Q: What is the target?

A: It is a DUF952 domain-containing protein, or possibly one domain of it, from an unclassified member of the Closterium peracerosum-strigosum-littorale complex. The site is a largely hydrophobic helical stretch with neighbouring loops and strands. All structures and outcomes here come from computational prediction, with no experimental check.

Q: The target sequence is MAEQAAPPDHEFVYRISPEAEWRHAQAAGRFVGSDFDRQSGFIHLSTADQVGGTVLMFFAGRDDLMLLQIRAHTLGARLVYEPVPDLGLFPHLYCLAPPTDPSASRRSEEAGEEEGVSGMALSAVVQAVKLPLKDGVHMLPSFLSAS

The starting design, a 94-residue minibinder, is MEELTLEEIDEAQREVRRKRGLSEDDGISGVDTLFNALKEIARLALSGDKREARRLAKELARHFNYAAKRFGFTPEEVETLKRLKKKVIKLAKQ

Here is the predicted structure of the unmutated complex.
């Protein structure tokens, strides 16, 4: 468990995403997040041990959820772990410019055309799995409890 | 007796939806989320999965105030939810 010194990083972070949101990202070629993300100024993500609580508290009863597994290192320095009052450190992705684009230094004019949100590259998503709701309970993948 | 807890949550949920003018055609609304979370935990506890029910009950307790504010519950609705939360937590600890 991570009760010792603050964890330095995580290999994976996760997005709990309605299927429609994921479908839109696939069609658009990038993940721009929800209205709530845009109002917050960052994409809300979860660590493996935060997924269950986030599903319960913000998505309970929904049968249209995907879990996106994202390799954290591909997100670069725009992935920041920030305190949420009373809840601890959560991964927040600040997508002000593409963090993994090799031409990022030359993309400042293109980023202006995208009006401050460039989104997450879909290549960061290692896999997308459904989160089924069975008998009123979300069934989480066992790989979330392996540590 | 533990099955009455699920019925109590359902009744409270229906009352909140009724007060908000929501019908079954409106689907899942933000006001449903905490009720659905309470039911999910209660179902786990009743099925005998007490360890998972207790784990999720801890998460619910940690997030309760944040979620109640985010979804815009009235003070009266928050008190109802707190009462139901206590019952669900007790059910998970048995």
């Amino acid at each position: 468990m991570a009760e010792q010194a603050a964890p330095p990083d995580h290999e994976f972070v996760y997005r709990i995403s309605p299927e429609a949101e994921w479908r839109h990202a696939q069609a658009a070629g990038r993940f721009v997040g929800s209205d709530f993300d845009r109002q917050s100024g960052f994409i809300h993500l979860s660590t493996a041990d935060q997924v269950g609580g986030t599903v319960l508290m913000f998505f309970a009863g929904r049968d249209d959820l995907m879990l996106l597994q994202i390799r954290a290192h591909t997100l670069g320095a725009r992935l920041v772990y920030e305190p949420v009052p009373d809840l601890g450190l959560f991964p927040h992705l600040y997508c002000l410019a593409p963090p993994t684009d090799p031409s990022a230094s030359r993309r400042s004019e293109e980023a202006g055309e995208e009006e401050g949100v460039s989104g997450m590259a879909l290549s960061a998503v290692v896999q997308a799995v459904k989160l089924p709701l069975k008998d009123g309970v979300h069934m989480l993948p066992s790989f979330l409890s392996a540590s | 007796m533990e099955e009455l807890t699920l019925e109590e949550i359902d009744e409270a949920q229906r009352e909140v939806r009724r007060k908000r003018g929501l019908s079954e055609d409106d689907g899942i609304s933000g006001v449903d989320t905490l009720f659905n979370a309470l039911k999910e935990i209660a179902r786990l506890a009743l099925s005998g999965d007490k360890r998972e029910a207790r784990r999720l009950a801890k998460e619910l307790a940690r997030h309760f105030n944040y979620a109640a504010k985010r979804f815009g519950f009235t003070p009266e609705e928050v008190e109802t939810l707190k009462r139901l939360k206590k019952k669900v937590i007790k059910l998970a600890k048995q």

How do they meet?

A: Binder helix 2 runs past the target's Leu56, Ala60 and Gly61 to the loop carrying Val137 and His138. Helix 3 covers the target's Met57, Phe58 and Leu87. This is the first working design, the one each mutant is built on and compared with until a better one replaces it.

Q: Say whether I28E with H63I raises predicted binding.

A: It doesn't; predicted binding is flat, so the working design stays. Binder Ile28, in a loop, rests on the target's Gly61 and Arg62, whereas glutamate finds no steady partner. On helix 3, Ile63 touches the target's Met57 and Leu87 just as histidine does. Other contacts come and go, so gains may offset losses.

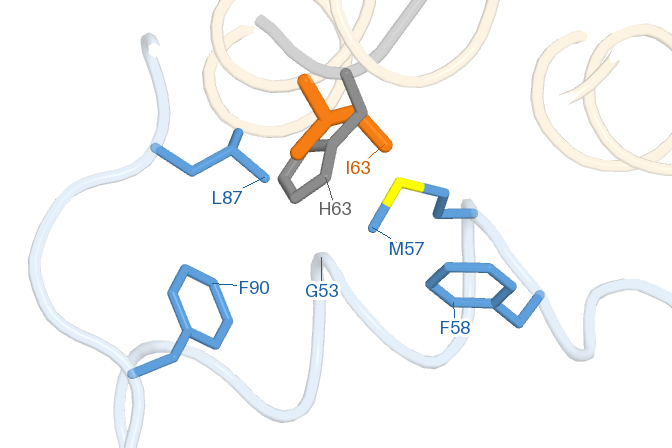
H63I beside the target's Met57, Phe58 and Leu87, with the old side chain gray, the new one orange and target residues blue. The close-ups each come from a single predicted structure, whose polar contacts are dashed; the text goes by what most predictions agree on, which may be fewer bonds.

Q: Would E40Q with R62W disrupt binding to the target?

A: Yes, predicted binding drops. Binder Glu40, on helix 2, lies against the target's Leu56 and Val137 and hydrogen-bonds to the backbone of its His138. Glutamine keeps the packing but bonds to the backbone of target Gly136 instead. On helix 3, binder Arg62 both touches target Leu87 and bonds to its backbone, while tryptophan only touches it. Either change could be responsible.

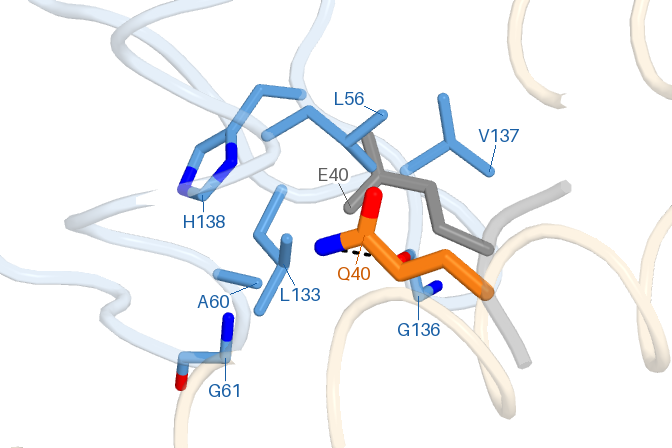
E40Q with the target's Leu56, Gly136, Val137 and His138.

Q: Does R43E with R70M weaken or strengthen the association?

A: It is predicted to weaken it. Binder position 43, on helix 2, only grazes the target loop around Asp135 with either side chain. Binder Arg70, on helix 3, spans the target's Phe36 and Phe58, but methionine reaches only Phe58. Arginine's flat, charged tip suits aromatic rings, so losing Phe36 is a plausible cost, though glutamate near Asp135 may also be unfavorable.

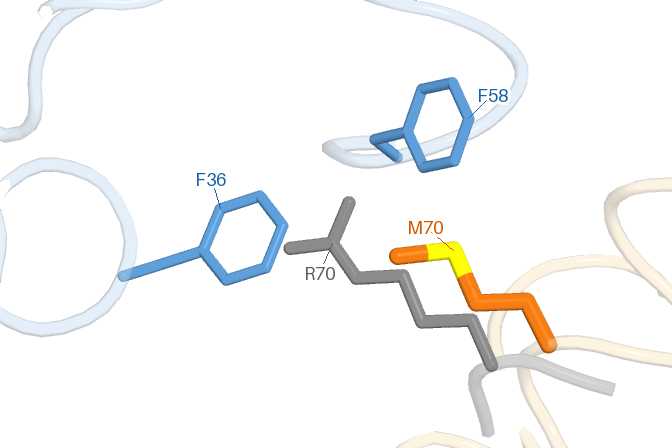
R70M next to the target's Phe36 and Phe58.

Q: Is the mutant with N36D and L44R going to bind worse?

A: Yes, worse in the prediction. Both positions are on binder helix 2. Asn36 hydrogen-bonds to the backbone of target Ala60; aspartate stays against Ala60 and Gly61 without that bond, perhaps because it has no amide hydrogen to donate. Arg44 keeps leucine's contact with target Val137 and adds a bond to the target's His138 backbone, yet the pair still falls short.

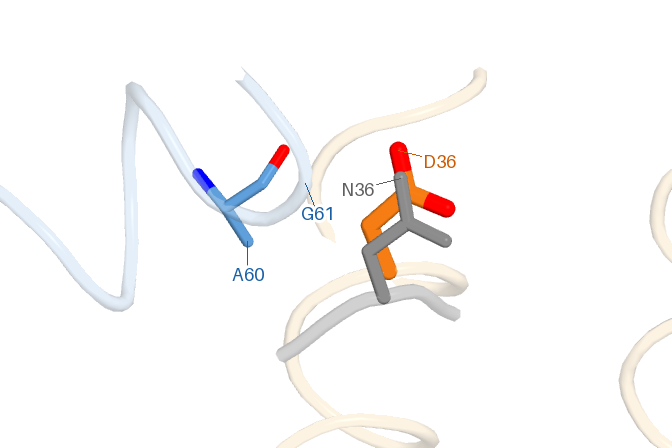
N36D alongside the target's Ala60 and Gly61.

Q: Does E40D weaken or strengthen the binder's grip?

A: It weakens the predicted grip sharply, and the complex can no longer be placed reliably. Aspartate keeps the charge of binder Glu40 but is one carbon shorter. That suggests reach matters for lying along the target's Leu56 and Val137 and meeting its His138 backbone, although the new contacts are unknown.

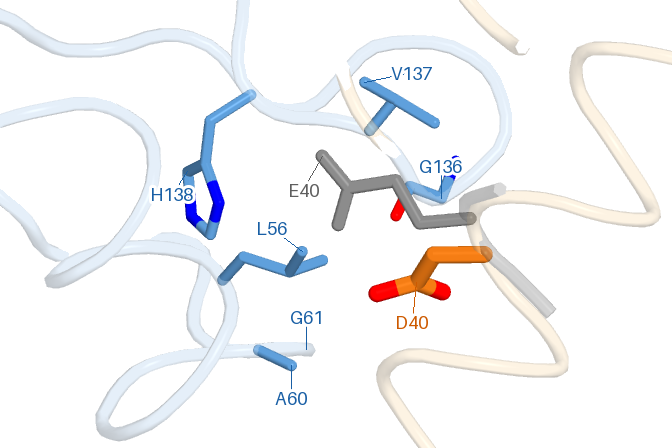
E40D near the target's Leu56, Val137 and His138.

Q: Is the mutant with E40R and L60V a stronger binder?

A: No, it is predicted to be weaker. Binder Arg40 still touches target Val137 but gives up the target's Leu56 and the bond to His138, so length alone seems insufficient. On helix 3, the smaller Val60 meets target Met57 as leucine does. Binder Thr33 gains a bond to the Met57 backbone and binder His63 reaches target Gly53, apparently without making up the difference.

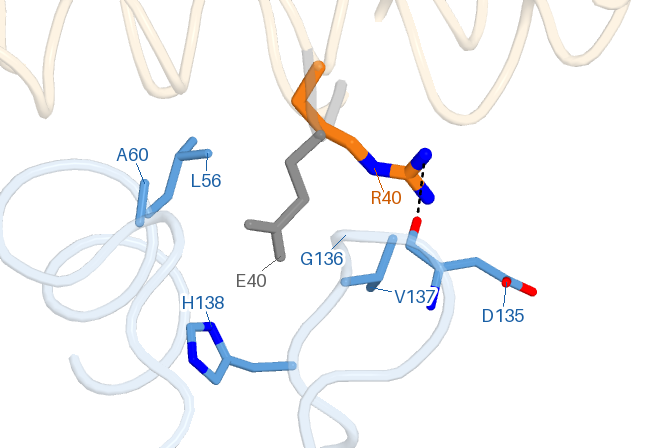
E40R with the target's Leu56, Val137 and His138.

Q: Say whether L44F with R62W raises predicted binding.

A: It doesn't; it lowers it greatly, leaving no trustworthy arrangement of the complex. Binder Leu44 ordinarily sits on target Val137, and binder Arg62 on target Leu87. Bulky rings at both ends of the interface may be hard to fit, but the contacts cannot show that.

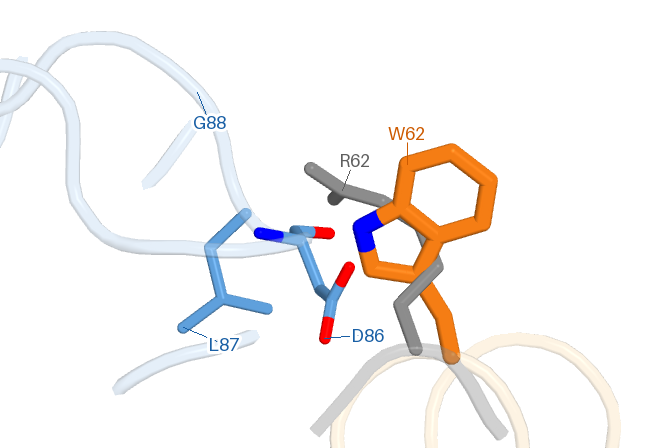
R62W beside the target's Asp86, Leu87 and Gly88.

Q: Would H63Y, F71W and L84F together disrupt binding?

A: No, they enhance predicted binding, and this mutant becomes the working design. Binder Tyr63 keeps histidine's contacts with the target's Met57 and Leu87 and extends to its Gly53 and Phe90, so the larger ring seems to fill the space better. On helix 3, Trp71 lies on target Phe58 as phenylalanine does, and Ala67 now meets target Met57. Binder position 84, on helix 4, has no lasting target contact before or after. The three changes share the result.

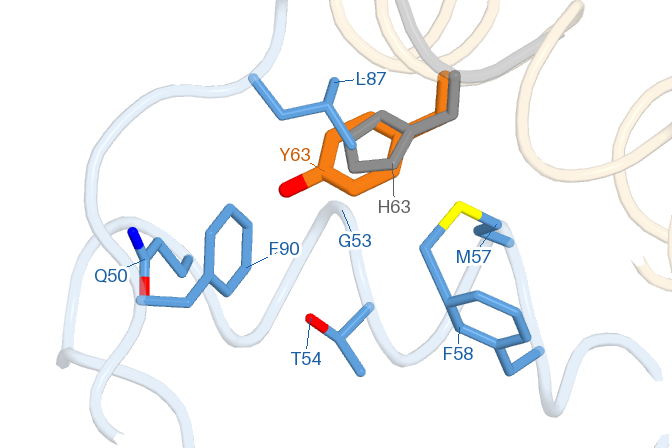
H63Y among the target's Gly53, Met57, Leu87 and Phe90.

Q: Does A67L weaken or strengthen the association?

A: It weakens it in the prediction. Binder Ala67 sits against target Met57, while leucine meets target Phe58 instead. Binder Tyr63 also loses the target's Gly53 and Phe90, and binder Tyr66 loses target Val84. The extra bulk probably pushes helix 3 out of its close fit.

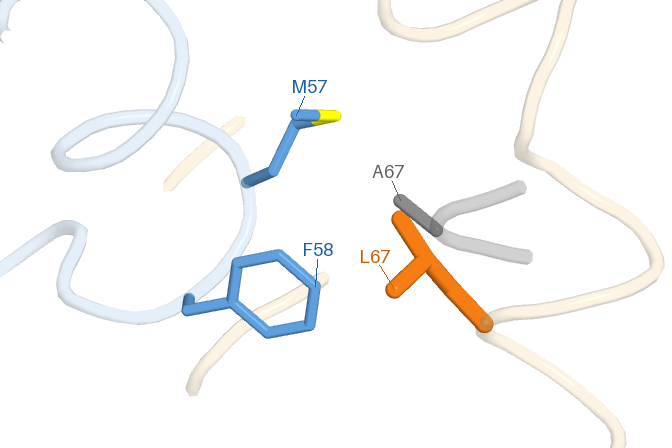
A67L next to the target's Met57 and Phe58.

Q: Is the mutant with N36D and E40S going to bind worse?

A: Yes, it is expected to bind worse. Binder Asp36 again lacks the bond to the target's Ala60 backbone, and here it loses target Gly61 too. Binder Ser40 bonds to the backbone of target Gly136 rather than His138 and no longer packs against the loop, probably because it is too short.

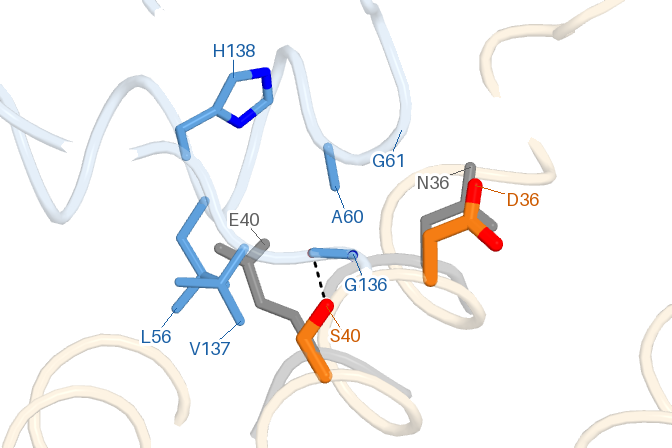
E40S and N36D with the target's Ala60, Gly61, Gly136, Val137 and His138.

Q: Does L56A with W71Y weaken or strengthen the grip?

A: Neither; the predicted grip is essentially unchanged, and the working design stays. Binder Leu56, on helix 3, touches the target's own Leu56, which alanine hardly reaches. Binder Tyr71 keeps tryptophan's contact with target Phe58. This suggests that the leucine pairing adds little and that more than one kind of ring can serve at 71.

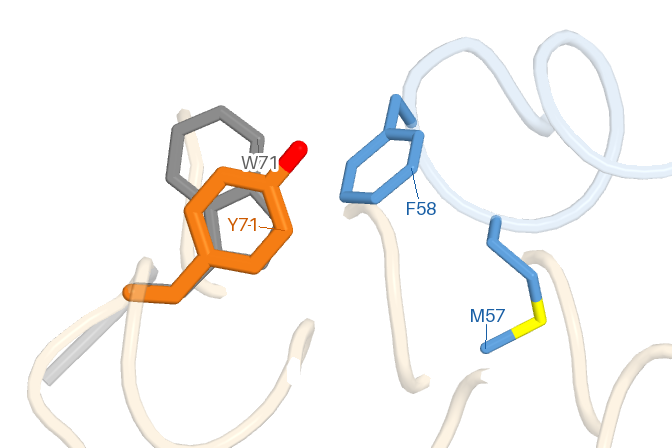
W71Y beside the target's Met57 and Phe58.

Q: Is the mutant with T33I, R62L and Y63Q a stronger binder?

A: No, it is predicted to be far weaker, and its position on the target is uncertain. In the working design, binder Thr33 on helix 2 touches target Phe58 and bonds to the target's Met57 backbone, while binder Arg62 bonds to the backbone of target Leu87. Isoleucine and leucine side chains cannot make such bonds, and glutamine lacks the broad ring of binder Tyr63. Any of these could matter.

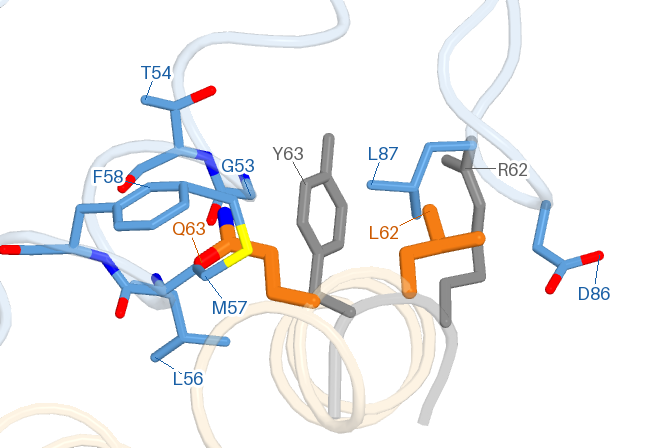
Y63Q and R62L near the target's Gly53, Met57 and Leu87, with the mutant laid onto the working design's pose.

Q: Say whether Y63F raises predicted binding.

A: It doesn't; the prediction is lower. Binder Phe63 still meets the target's Gly53, Met57 and Leu87, but not its Phe90. Only the hydroxyl has been removed, so that group appears to matter, perhaps by extending the side chain's reach, since no hydrogen bond from it is seen.

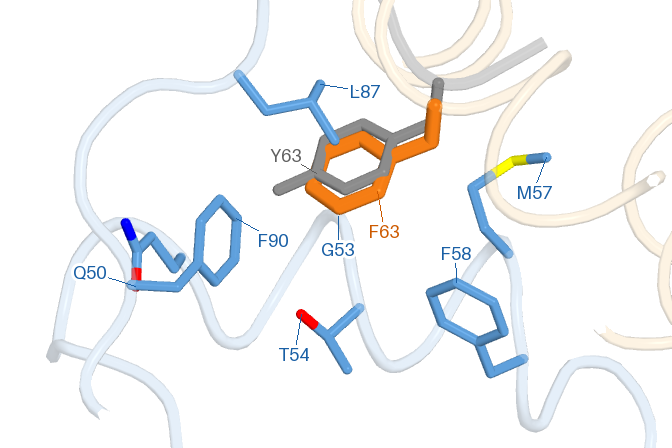
Y63F among the target's Gly53, Met57, Leu87 and Phe90.

Q: Would R43E with R70Y disrupt binding?

A: No, predicted binding looks undisturbed, and the working design stays. Binder Glu43 gives up arginine's faint contact with the target loop. Binder Tyr70 retains both of the target's rings, Phe36 and Phe58, and binder Trp71 gains a bond to the target's Met57 backbone. The earlier methionine mutant also carried R43E, which hints that covering both rings counts for more than charge, though the working design has changed since.

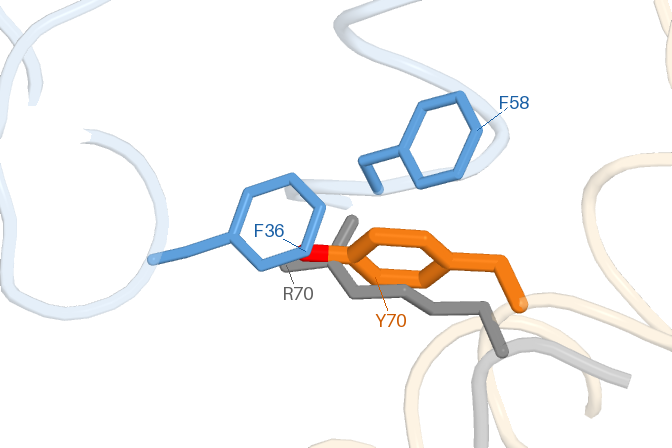
R70Y next to the target's Phe36 and Phe58.

Q: Does L56R weaken or strengthen the association?

A: It is predicted to strengthen it, and this mutant becomes the working design. Binder position 56 trades its contact with target Leu56 for a hydrogen bond to the target's His138 backbone, and binder Trp71 gains a bond to the backbone of target Met57. The alanine mutant suggests the old contact is cheap to lose, while arginine has the length and the donor groups to reach the loop.

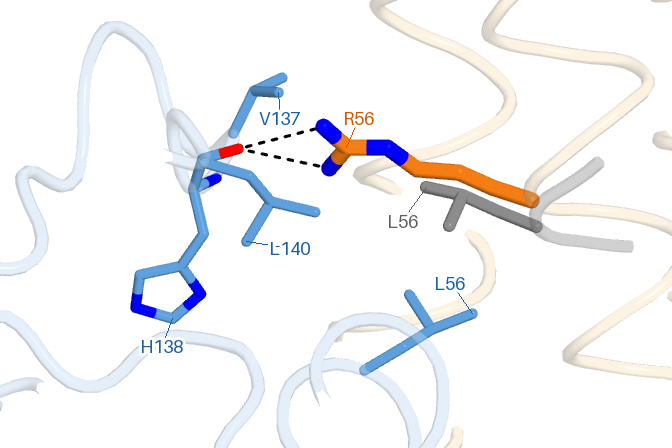
L56R with the target's Leu56, Val137 and His138.

Q: Is the mutant with E40N and L44M going to bind worse?

A: Yes, far worse in the prediction. Binder Asn40 leaves target Val137 and bonds to the backbone of target Gly136 in place of His138. Binder Met44 keeps leucine's contact with Val137. The backbone bonds from binder Arg56 and Trp71 also vanish, so the disturbance seems to spread. A short side chain at 40 is again a suspect, though methionine may contribute.

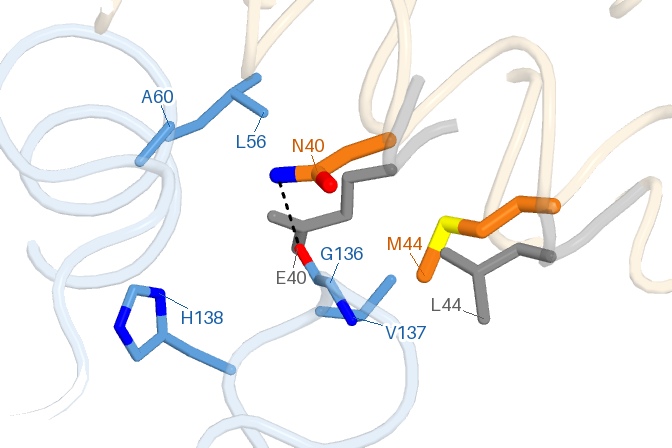
E40N and L44M near the target's Gly136, Val137 and His138.

Q: Does L60F with R62K weaken or strengthen the grip?

A: It greatly strengthens the predicted grip, and both changes enter the working design. Binder Phe60 meets target Met57 as leucine does, and aromatic rings often pair well with methionine's sulfur. Binder Lys62 stays on target Leu87 without arginine's backbone bond. Binder Ala67 gains target Phe58, while binder Glu40 loses its bond to target His138. These contacts do not explain so large a gain, and neither change can be credited alone.

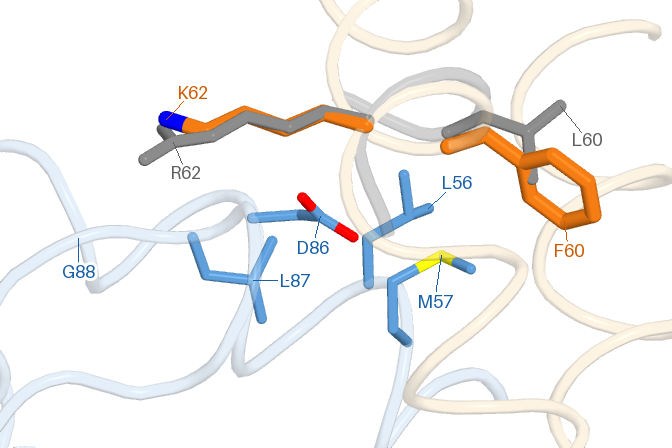
R62K and L60F beside the target's Met57 and Leu87.

Q: Which design is best overall?

A: That last mutant, which carries L56R, L60F, R62K, H63Y, F71W and L84F. It is predicted to bind far better than the start, with a confidently modelled interface.

Its sequence is MEELTLEEIDEAQREVRRKRGLSEDDGISGVDTLFNALKEIARLALSGDKREARRRAKEFAKYFNYAAKRWGFTPEEVETLKRFKKKVIKLAKQ

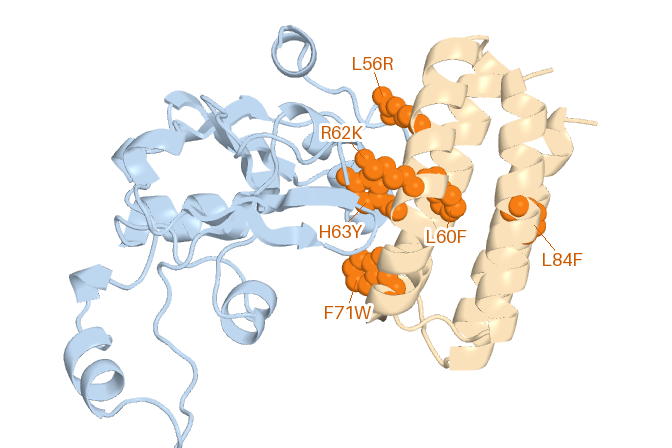
The final complex, with the target pale blue, the binder pale orange and side chains that differ from the start as orange spheres.

Q: What does this target want from a binder?

A: The predictions favor close cover of the target's Met57, Phe58 and Leu87 by binder helix 3. That means tyrosine at 63 reaching target Phe90, a small alanine at 67, a ring at 71, and arginine or tyrosine at 70 spanning the target's Phe36 and Phe58. Phe60 and Lys62 are favored as a pair.

Around that core, they favor polar side chains that reach the target's backbone: binder Arg56 to His138 and binder Asn36 to Ala60. Binder Glu40 and Leu44 sit on target Val137. Every mutant replacing Glu40 fares worse, though its hydrogen bond appears dispensable in the final design.

The clearest things to avoid in the binder are shortening Glu40, enlarging Ala67 and removing the hydroxyl of Tyr63. Aspartate at 36, tryptophan or leucine at 62, and replacements for Leu44 also look unfavorable, but they appear only alongside other changes.